# Mutating an antibody Fv against a BolA family transcriptional regulator

The target was a BolA family transcriptional regulator from Pseudomonadota.

Target sequence: MSARSDEIHHLLMQAFNPSALQVEDESWKHAGHTGAKESGGGHFVVHITAAKFSGKSRIACHRMVNQTLKDKFGPMIHALSIHTKAL

Starting Fv, with heavy chain (HC) and light chain (LC) each numbered sequentially: VH: QVQLVESGPEMRKPGESLKISCKTSGYDFTWYDIAWVRQLPGKGLQWMGIIYADDSVTRYHPSVQGHVTMSTDSSLTTAYLQWSSLKASDTGIYYCARAKSLQVERRYLDSWGQGTLVTVSS VL: DIQLTQSPDSLAVSLGERATINCKSSQSLLESEYGKNNLAWYQHKSGQPPKLLFFWASIRESGVSDRFSGSGSGTDFTLTIDNLQAEDVALYYCQHSSHNSINFGQGTKLEIK

Predicted structure:
Amino acid sequence: MSARSDEIHHLLMQAFNPSALQVEDESWKHAGHTGAKESGGGHFVVHITAAKFSGKSRIACHRMVNQTLKDKFGPMIHALSIHTKAL
Amino acid sequence: QVQLVESGPEMRKPGESLKISCKTSGYDFTWYDIAWVRQLPGKGLQWMGIIYADDSVTRYHPSVQGHVTMSTDSSLTTAYLQWSSLKASDTGIYYCARAKSLQVERRYLDSWGQGTLVTVSS
Amino acid sequence: DIQLTQSPDSLAVSLGERATINCKSSQSLLESEYGKNNLAWYQHKSGQPPKLLFFWASIRESGVSDRFSGSGSGTDFTLTIDNLQAEDVALYYCQHSSHNSINFGQGTKLEIK
């Protein structure tokens, strides 16, 4: 678990007060060889369950997550896999 | 490890019903959607539809809309594809696949079942 | 709708050489907000299920040999296989996804020359 995944986790906890939240750093999984990942951000998978998603389309829920993390794309987040559930 | 195991080969006549299954393991079924992809004789891969594991919302390719039904059973971690009335043109191989959802619903199929051969002939 | 056209329809390449497969889209696949191209590549070997090779055009999936590379941007994309091995004989597909649908190219058959 990286410091970047901890910060993403913190931001999502504050924004959604989720009943379930997992943030996985999968940067190792998508690099060619171990040394291929540089300073260009990581690859993360988010699994989040929150009441704020109730009554919203899947695309709206994904936009809410992306909006919360918008300032982290680039330096911190290179690719983000998003999985949402409502209560 | 993530695994999708489909039901075995099927032989049917036109007009008959059929339900095939896709049993999943190695992950939390309710987090990932299931896509169905077919390969008809002499054709490439064709997406048929996707079913949301958590609320069973479905989206079908227009070519199969009204002809097939997708469903899930979360307690069995299983997805289903069914026809109420098969056509000879349904002959082909049917794959289930787990969908990884990137950013705003960009889907890539990261784990696949072994395929179910469906043969429909008189 | 976005259409994907692969070229060639088939090719034969000698063992140890480079195979190049192209995918062209009817519209740009660049997601400018993310700086990523919305394209994936799959390998489909005879008697096996398809296997995801790349997503976002160039991001390698786990377990994919570094002999494979994905590149391109906008409307023109390339899958390259260096040092071709017998095990690479397969059909290869590019794929685009919208929130409503999943679309595959028509496929490219790769054979040993």

Every structure and binding verdict here came from computer prediction, and none was measured.

## Round 1: HC Ser101 to Gly

With HC Ser101 changed to Gly, the predicted interaction was essentially undisturbed. This CDR-H3 residue hydrogen bonded through its backbone to Ser81 and Ile82 on a target strand. Gly kept those bonds, suggesting that the serine side chain added little. The starting design stayed in place.

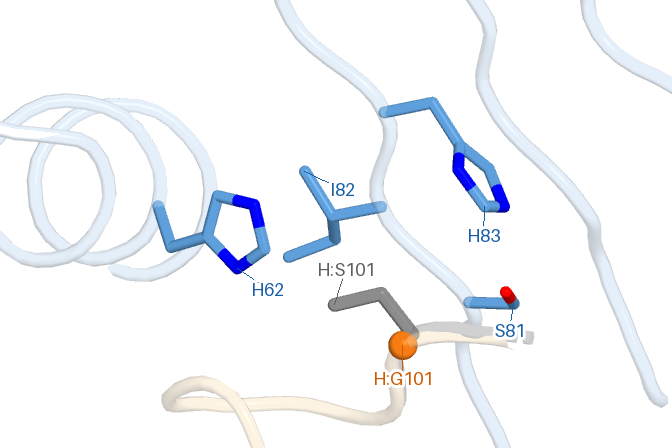
HC Ser101 to Gly near target Ser81 and Ile82, with the old side chain in gray, the new in orange and target residues in blue. In every panel, a dashed line is a polar contact in that particular model; the description keeps to bonds found in a majority of the models.

## Round 2: LC Ile59 to Leu

Against the starting design, the LC Ile59 to Leu variant roughly tied on predicted affinity. Ile, in CDR-L2, lay against target His30 and His43, while Leu kept His43 and traded His30 for His78. LC Arg60 also reached target Gly32, and LC Asp66 lost its hydrogen bond to target His33. Either aliphatic shape seemed to suit this histidine-rich patch, and Ile was retained.

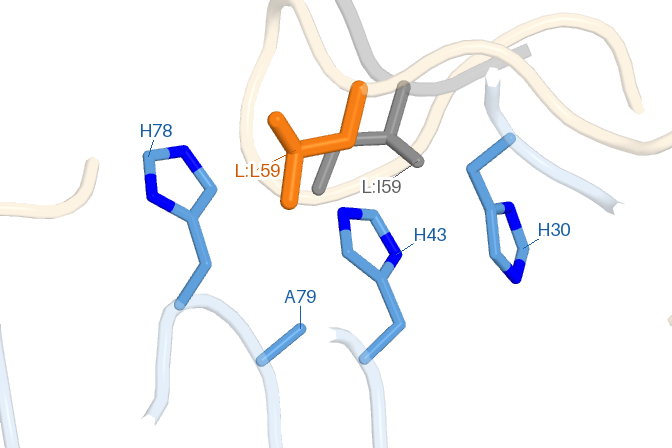
LC Ile59 to Leu beside target His30, His43 and His78.

## Round 3: HC Trp31 to Tyr

Owing to HC Trp31 to Tyr, the modelled complex strengthened. Trp, in CDR-H1, covered a strand surface formed by target His47, Ile48, His83, Thr84 and Lys85, with a backbone hydrogen bond to His83. Tyr preserved all of that and added a hydrogen bond to target Thr49. The likely advantage was a ring that still covered the surface while offering a hydroxyl to a polar neighbor.

Elsewhere, HC Thr30 settled against target Lys85 and HC Gln103 gained hydrogen bonds to target Asn66 and Leu80, although LC Asp66 lost its bond to target His33. This became the best design so far.

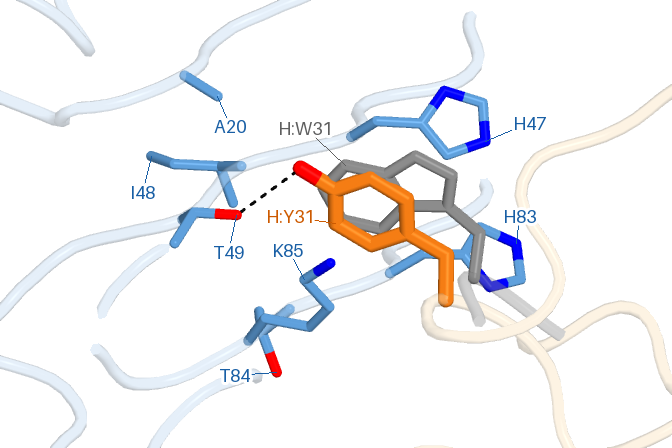
HC Trp31 to Tyr among target His47, Thr49, His83 and Lys85.

## Round 4: HC Lys100 to Ala

In the HC Lys100 to Ala variant, the binder's predicted hold on the target was much weaker. This CDR-H3 lysine rested against target Ser81 and, in the starting model, had formed a salt bridge with target Glu26. Ala only grazed target His83. HC Gln103 also lost its recently gained hydrogen bonds, and HC Asp54 left target Lys85. The long, charged side chain may have helped seat the whole loop, and Lys was kept.

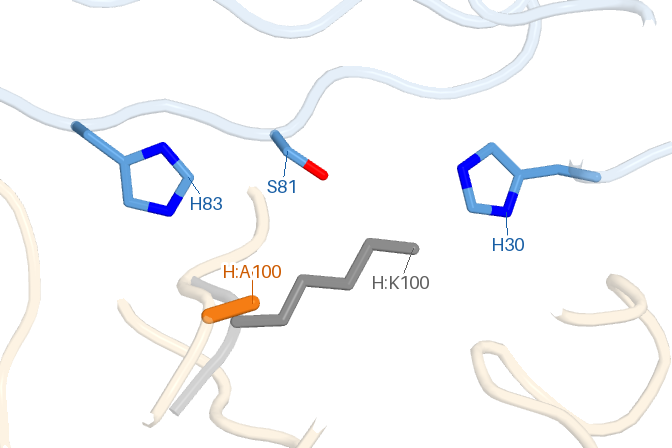
HC Lys100 to Ala near target Ser81 and His83.

## Round 5: HC Gln103 to Ile

The next mutation, HC Gln103 to Ile, tended to worsen predicted binding. Gln, also in CDR-H3, touched target Phe73 and Leu80, bonded to the Leu80 backbone through both its side chain and its main chain, and used its backbone to bond to target Asn66. Ile touched all three residues but made none of those bonds.

Despite the hydrophobic neighbors, the site apparently needed a polar group to satisfy the target's backbone. New contacts from HC Lys100 to target Val45 and from LC Ser62 to target Lys29 did not compensate, so Gln stayed.

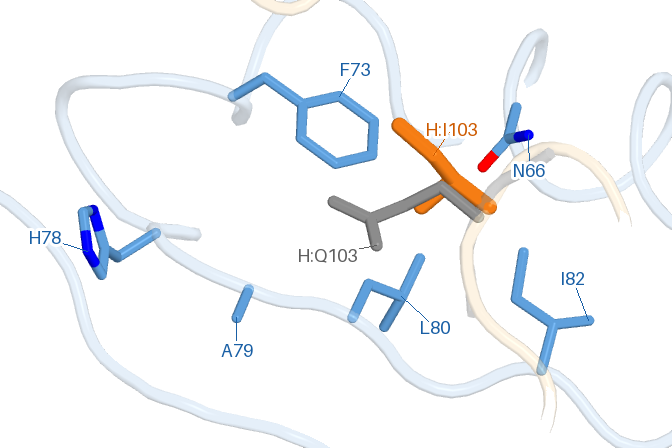
HC Gln103 to Ile beside target Asn66, Phe73 and Leu80.

## Round 6: HC Ala99 to Phe and LC Ser62 to Gly

Combining HC Ala99 to Phe with LC Ser62 to Gly gave what was probably a far worse binder, going by the prediction. HC Ala99 in CDR-H3 had only brushed target His83, and LC Ser62 in CDR-L2 had leaned on target Lys29. The variant could not be placed reliably, so its contacts were unknown. A bulky ring may have crowded the base of CDR-H3, but neither mutation was tested alone. Both were dropped.

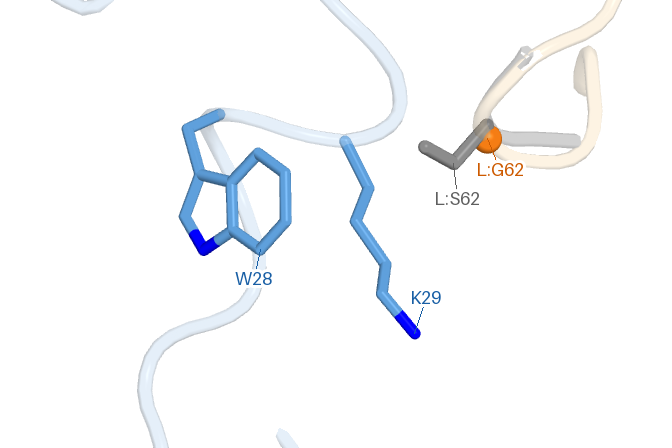
LC Ser62 to Gly near target Trp28 and Lys29, with the variant laid onto the earlier design's pose.

## Round 7: HC Tyr31 to Trp and LC His99 to Glu

With HC Tyr31 back to Trp and LC His99 changed to Glu, the predicted interaction was undermined. Trp covered the same strand surface but lacked the hydrogen bond to target Thr49, and HC Thr30 and HC Asp54 lost their packing against target Lys85. In CDR-L3, Glu touched target Ile59 just as His had. Round 3 made the reversion the likelier cause, though the effect of Glu was not isolated. The pair was discarded.

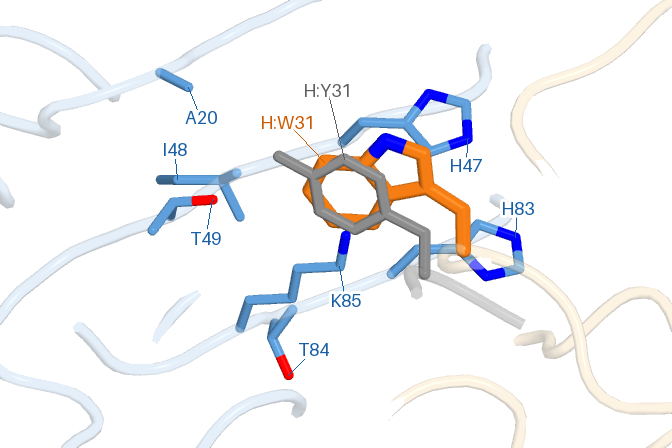
HC Tyr31 to Trp among target His47, Thr49, His83 and Lys85.

## Round 8: HC Tyr32 to Asn

Against the best design so far, the HC Tyr32 to Asn variant lost heavily on predicted affinity. This CDR-H1 tyrosine hydrogen bonded to target His47 and lay against both His47 and His83. With Asn, no trustworthy binding arrangement emerged. Asn can hydrogen bond too, so the missing reach and aromatic surface probably mattered. Tyr was retained.

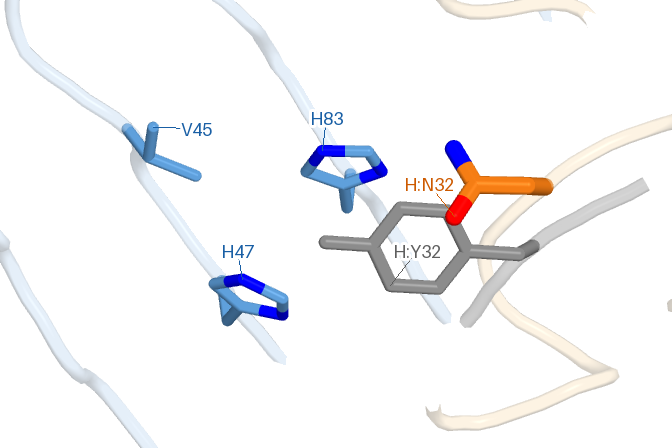
HC Tyr32 to Asn near target Val45, His47 and His83.

## Round 9: LC Arg60 to Lys

After LC Arg60 to Lys, the modelled complex held together about as before. Both residues bonded to target His30 through the CDR-L2 backbone, an interaction that needs no particular side chain. The swap also conserved the positive charge, and it was not carried forward.

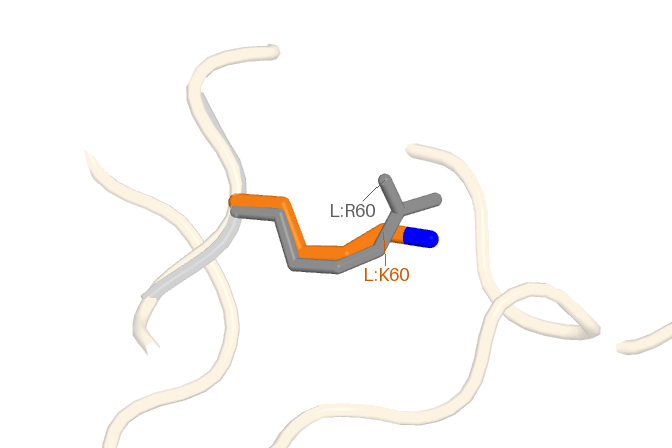
LC Arg60 to Lys, with no target residue close enough to be drawn.

## Round 10: HC Tyr32 to Glu and HC Tyr52 to His

In the variant with HC Tyr32 to Glu and HC Tyr52 to His, the predicted hold was much weaker. HC Tyr32 had engaged target His47 and His83, while HC Tyr52 in CDR-H2 had rested against target Arg58. The new complex was too uncertain to read contacts from. Given round 8, losing the ring at HC position 32 could have been enough, but the share due to His remained unknown. Both tyrosines stayed.

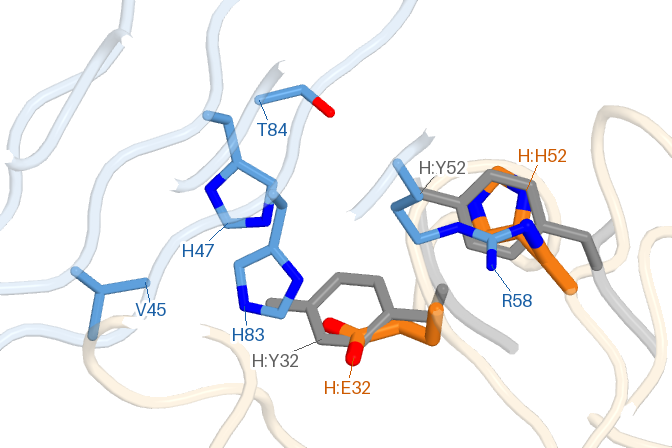
HC Tyr32 to Glu and HC Tyr52 to His near target His47, Arg58 and His83.

## Round 11: HC Thr30 to Tyr and LC Ile59 to His

Taken together, HC Thr30 to Tyr and LC Ile59 to His tended to worsen computed binding. In CDR-H1, Tyr still touched target Lys85 but lost the hydrogen bond Thr had made to it. LC His59 kept target His43, left His30 and hydrogen bonded to His78.

Other contacts shifted too. LC Glu33 gained a salt bridge with target Arg63, and HC Gln103 moved a backbone bond from target Asn66 to His62, while HC Tyr31 lost its backbone bond to target His83. This round could not separate the two mutations, and neither was kept.

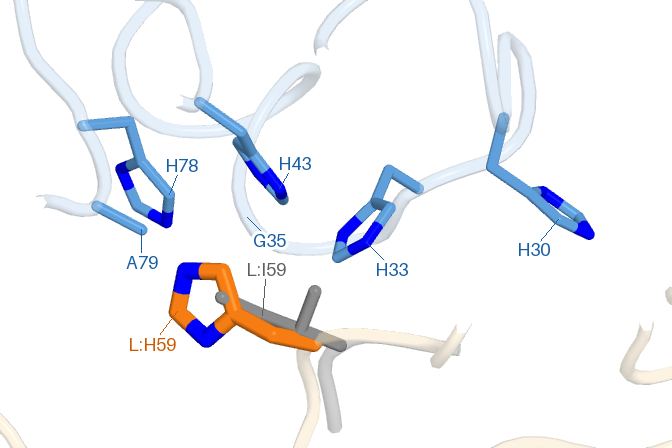
LC Ile59 to His near target His30, His43 and His78.

## Round 12: LC Ile59 to His

On its own, LC Ile59 to His made what was probably a worse binder in the model. His kept the contacts with target His30 and His43, touched His33 and added a hydrogen bond to His30, so the contacts did not explain the decline. Since Leu had been tolerated, the patch may prefer an aliphatic group to a polar ring that is costly to pull out of water. Ile stayed.

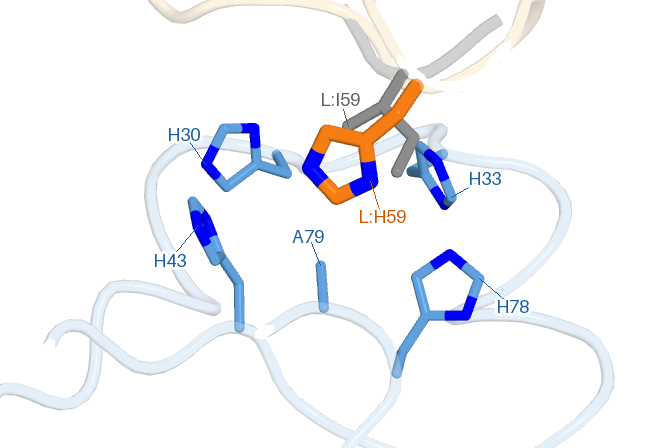
LC Ile59 to His beside target His30, His33 and His43.

## Round 13: HC Tyr31 to Glu and HC Arg59 to Tyr

Due to HC Tyr31 to Glu and HC Arg59 to Tyr, the predicted interaction was badly undermined. HC Tyr31 had covered the target's strand surface and bonded to Thr49, whereas HC Arg59 in CDR-H2 had no consistent target contact. The variant had no dependable pose. Removing the ring at HC position 31 was the more plausible cause, though unproven, and both mutations were dropped.

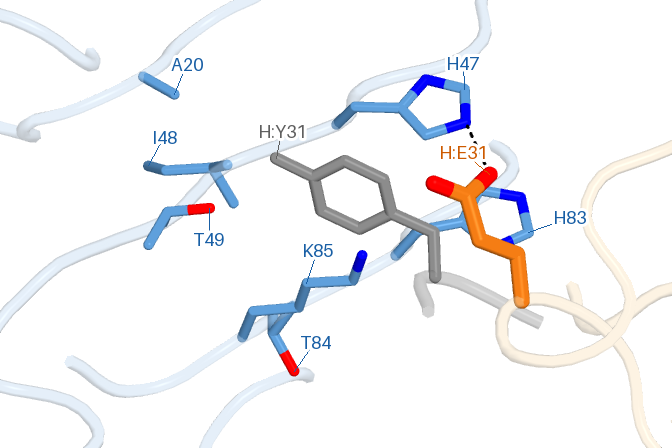
HC Tyr31 to Glu near target His47, Thr49, His83 and Lys85.

## Round 14: HC Tyr52 to Ile

Against the best design so far, the HC Tyr52 to Ile variant came out about even on predicted affinity. Ile only skimmed target Arg58, where Tyr had made fuller contact, and LC Glu33 picked up a salt bridge with target Arg63. Either the ring contributed little or the new bridge offset its loss. Tyr was retained.

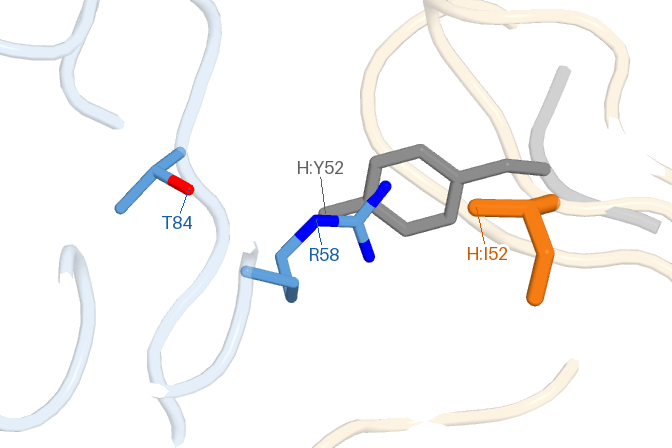
HC Tyr52 to Ile near target Arg58 and Thr84.

## Round 15: HC Ser101 to Thr and HC Glu105 to Trp

Owing to HC Ser101 to Thr and HC Glu105 to Trp, both in CDR-H3, the modelled complex strengthened. Thr kept the backbone pairing with target Ile82 and added contact with His62 on a target helix. Trp lay against Arg58, Ile59 and His62 of that helix, as Glu had. HC Leu102 gained a backbone bond to target His62, while HC Gln103 lost its bond to target Asn66 and HC Asp54 left target Lys85.

Threonine's extra methyl and the broad indole may both have filled space along the helix, but the credit could not be divided. The pair was carried forward.

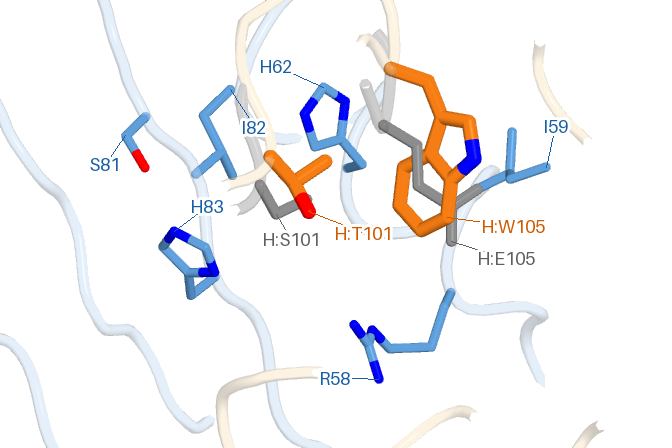
HC Ser101 to Thr and HC Glu105 to Trp near target Arg58, Ile59, His62 and Ile82.

## Round 16: LC Lys36 to Gly and LC His99 to Glu

In the variant with LC Lys36 to Gly and LC His99 to Glu, the predicted hold was stronger. Gly, in CDR-L1, gave up the lysine's packing and hydrogen bond with target His78. However, LC Trp56 now lay against His78, HC Gln103 bonded to its backbone and HC Leu102 reached target Ala79, so removing Lys may have made room.

LC His99 had by now only grazed target Ile59 and Arg63. Glu sat against Ile59 and formed a salt bridge with Arg63, which it had not done in round 7. HC Arg107 also no longer sat close to the like-charged target Arg58. Neither mutation was isolated, and both were kept.

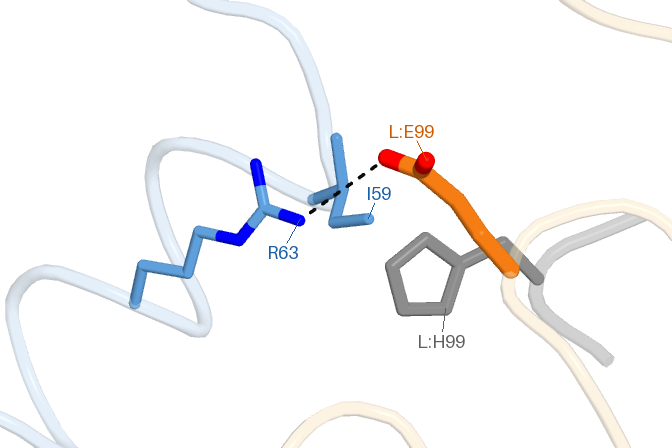
LC His99 to Glu beside target Ile59 and Arg63.

## The final design

The best design overall came from round 16 and carried HC Trp31 to Tyr, HC Ser101 to Thr, HC Glu105 to Trp, LC Lys36 to Gly and LC His99 to Glu. It was predicted to bind far better than the start, with moderate confidence in the modelled interface.

Final sequence: VH: QVQLVESGPEMRKPGESLKISCKTSGYDFTYYDIAWVRQLPGKGLQWMGIIYADDSVTRYHPSVQGHVTMSTDSSLTTAYLQWSSLKASDTGIYYCARAKTLQVWRRYLDSWGQGTLVTVSS VL: DIQLTQSPDSLAVSLGERATINCKSSQSLLESEYGGNNLAWYQHKSGQPPKLLFFWASIRESGVSDRFSGSGSGTDFTLTIDNLQAEDVALYYCQHSSENSINFGQGTKLEIK

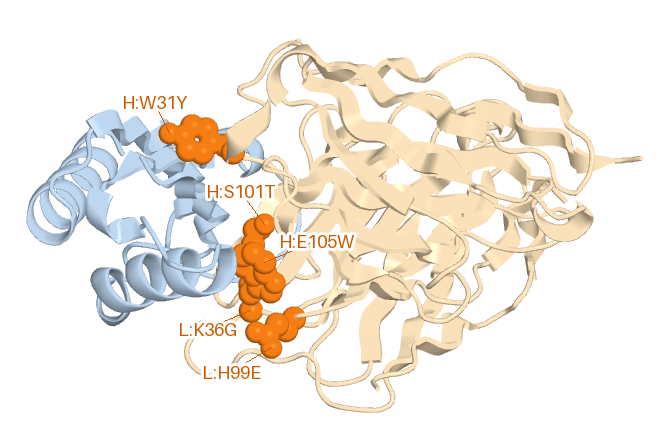
The whole final complex, with the target in pale blue, the binder in pale orange and the side chains that differ from the start as orange spheres.

## What this target wants from a binder

On the target's strands, the predictions favored aromatic rings that also hydrogen bond: HC Tyr31 reaching target Thr49, and HC Tyr32 against target His47 and His83. In CDR-H3, they favored a long, basic HC Lys100 near target Glu26, backbone pairing from HC position 101 to target Ile82, and a polar HC Gln103 to meet the backbone of target Leu80.

Along the helix from target Arg58 to Arg63, they favored added bulk from the HC Thr101 and HC Trp105 pair. They also favored an acidic LC Glu99 facing target Arg63, in combination with a small LC Gly36 near target His78. The histidine patch around target His43 suited Ile or Leu at LC position 59, while HC position 52 and LC position 60 each tolerated a swap.

The predictions argued against removing either CDR-H1 tyrosine ring, shortening HC Lys100 to Ala, making HC position 103 aliphatic or putting His at LC position 59. Phe at HC position 99 and Tyr at HC position 30 also deserved caution, though each was tried only as part of a pair.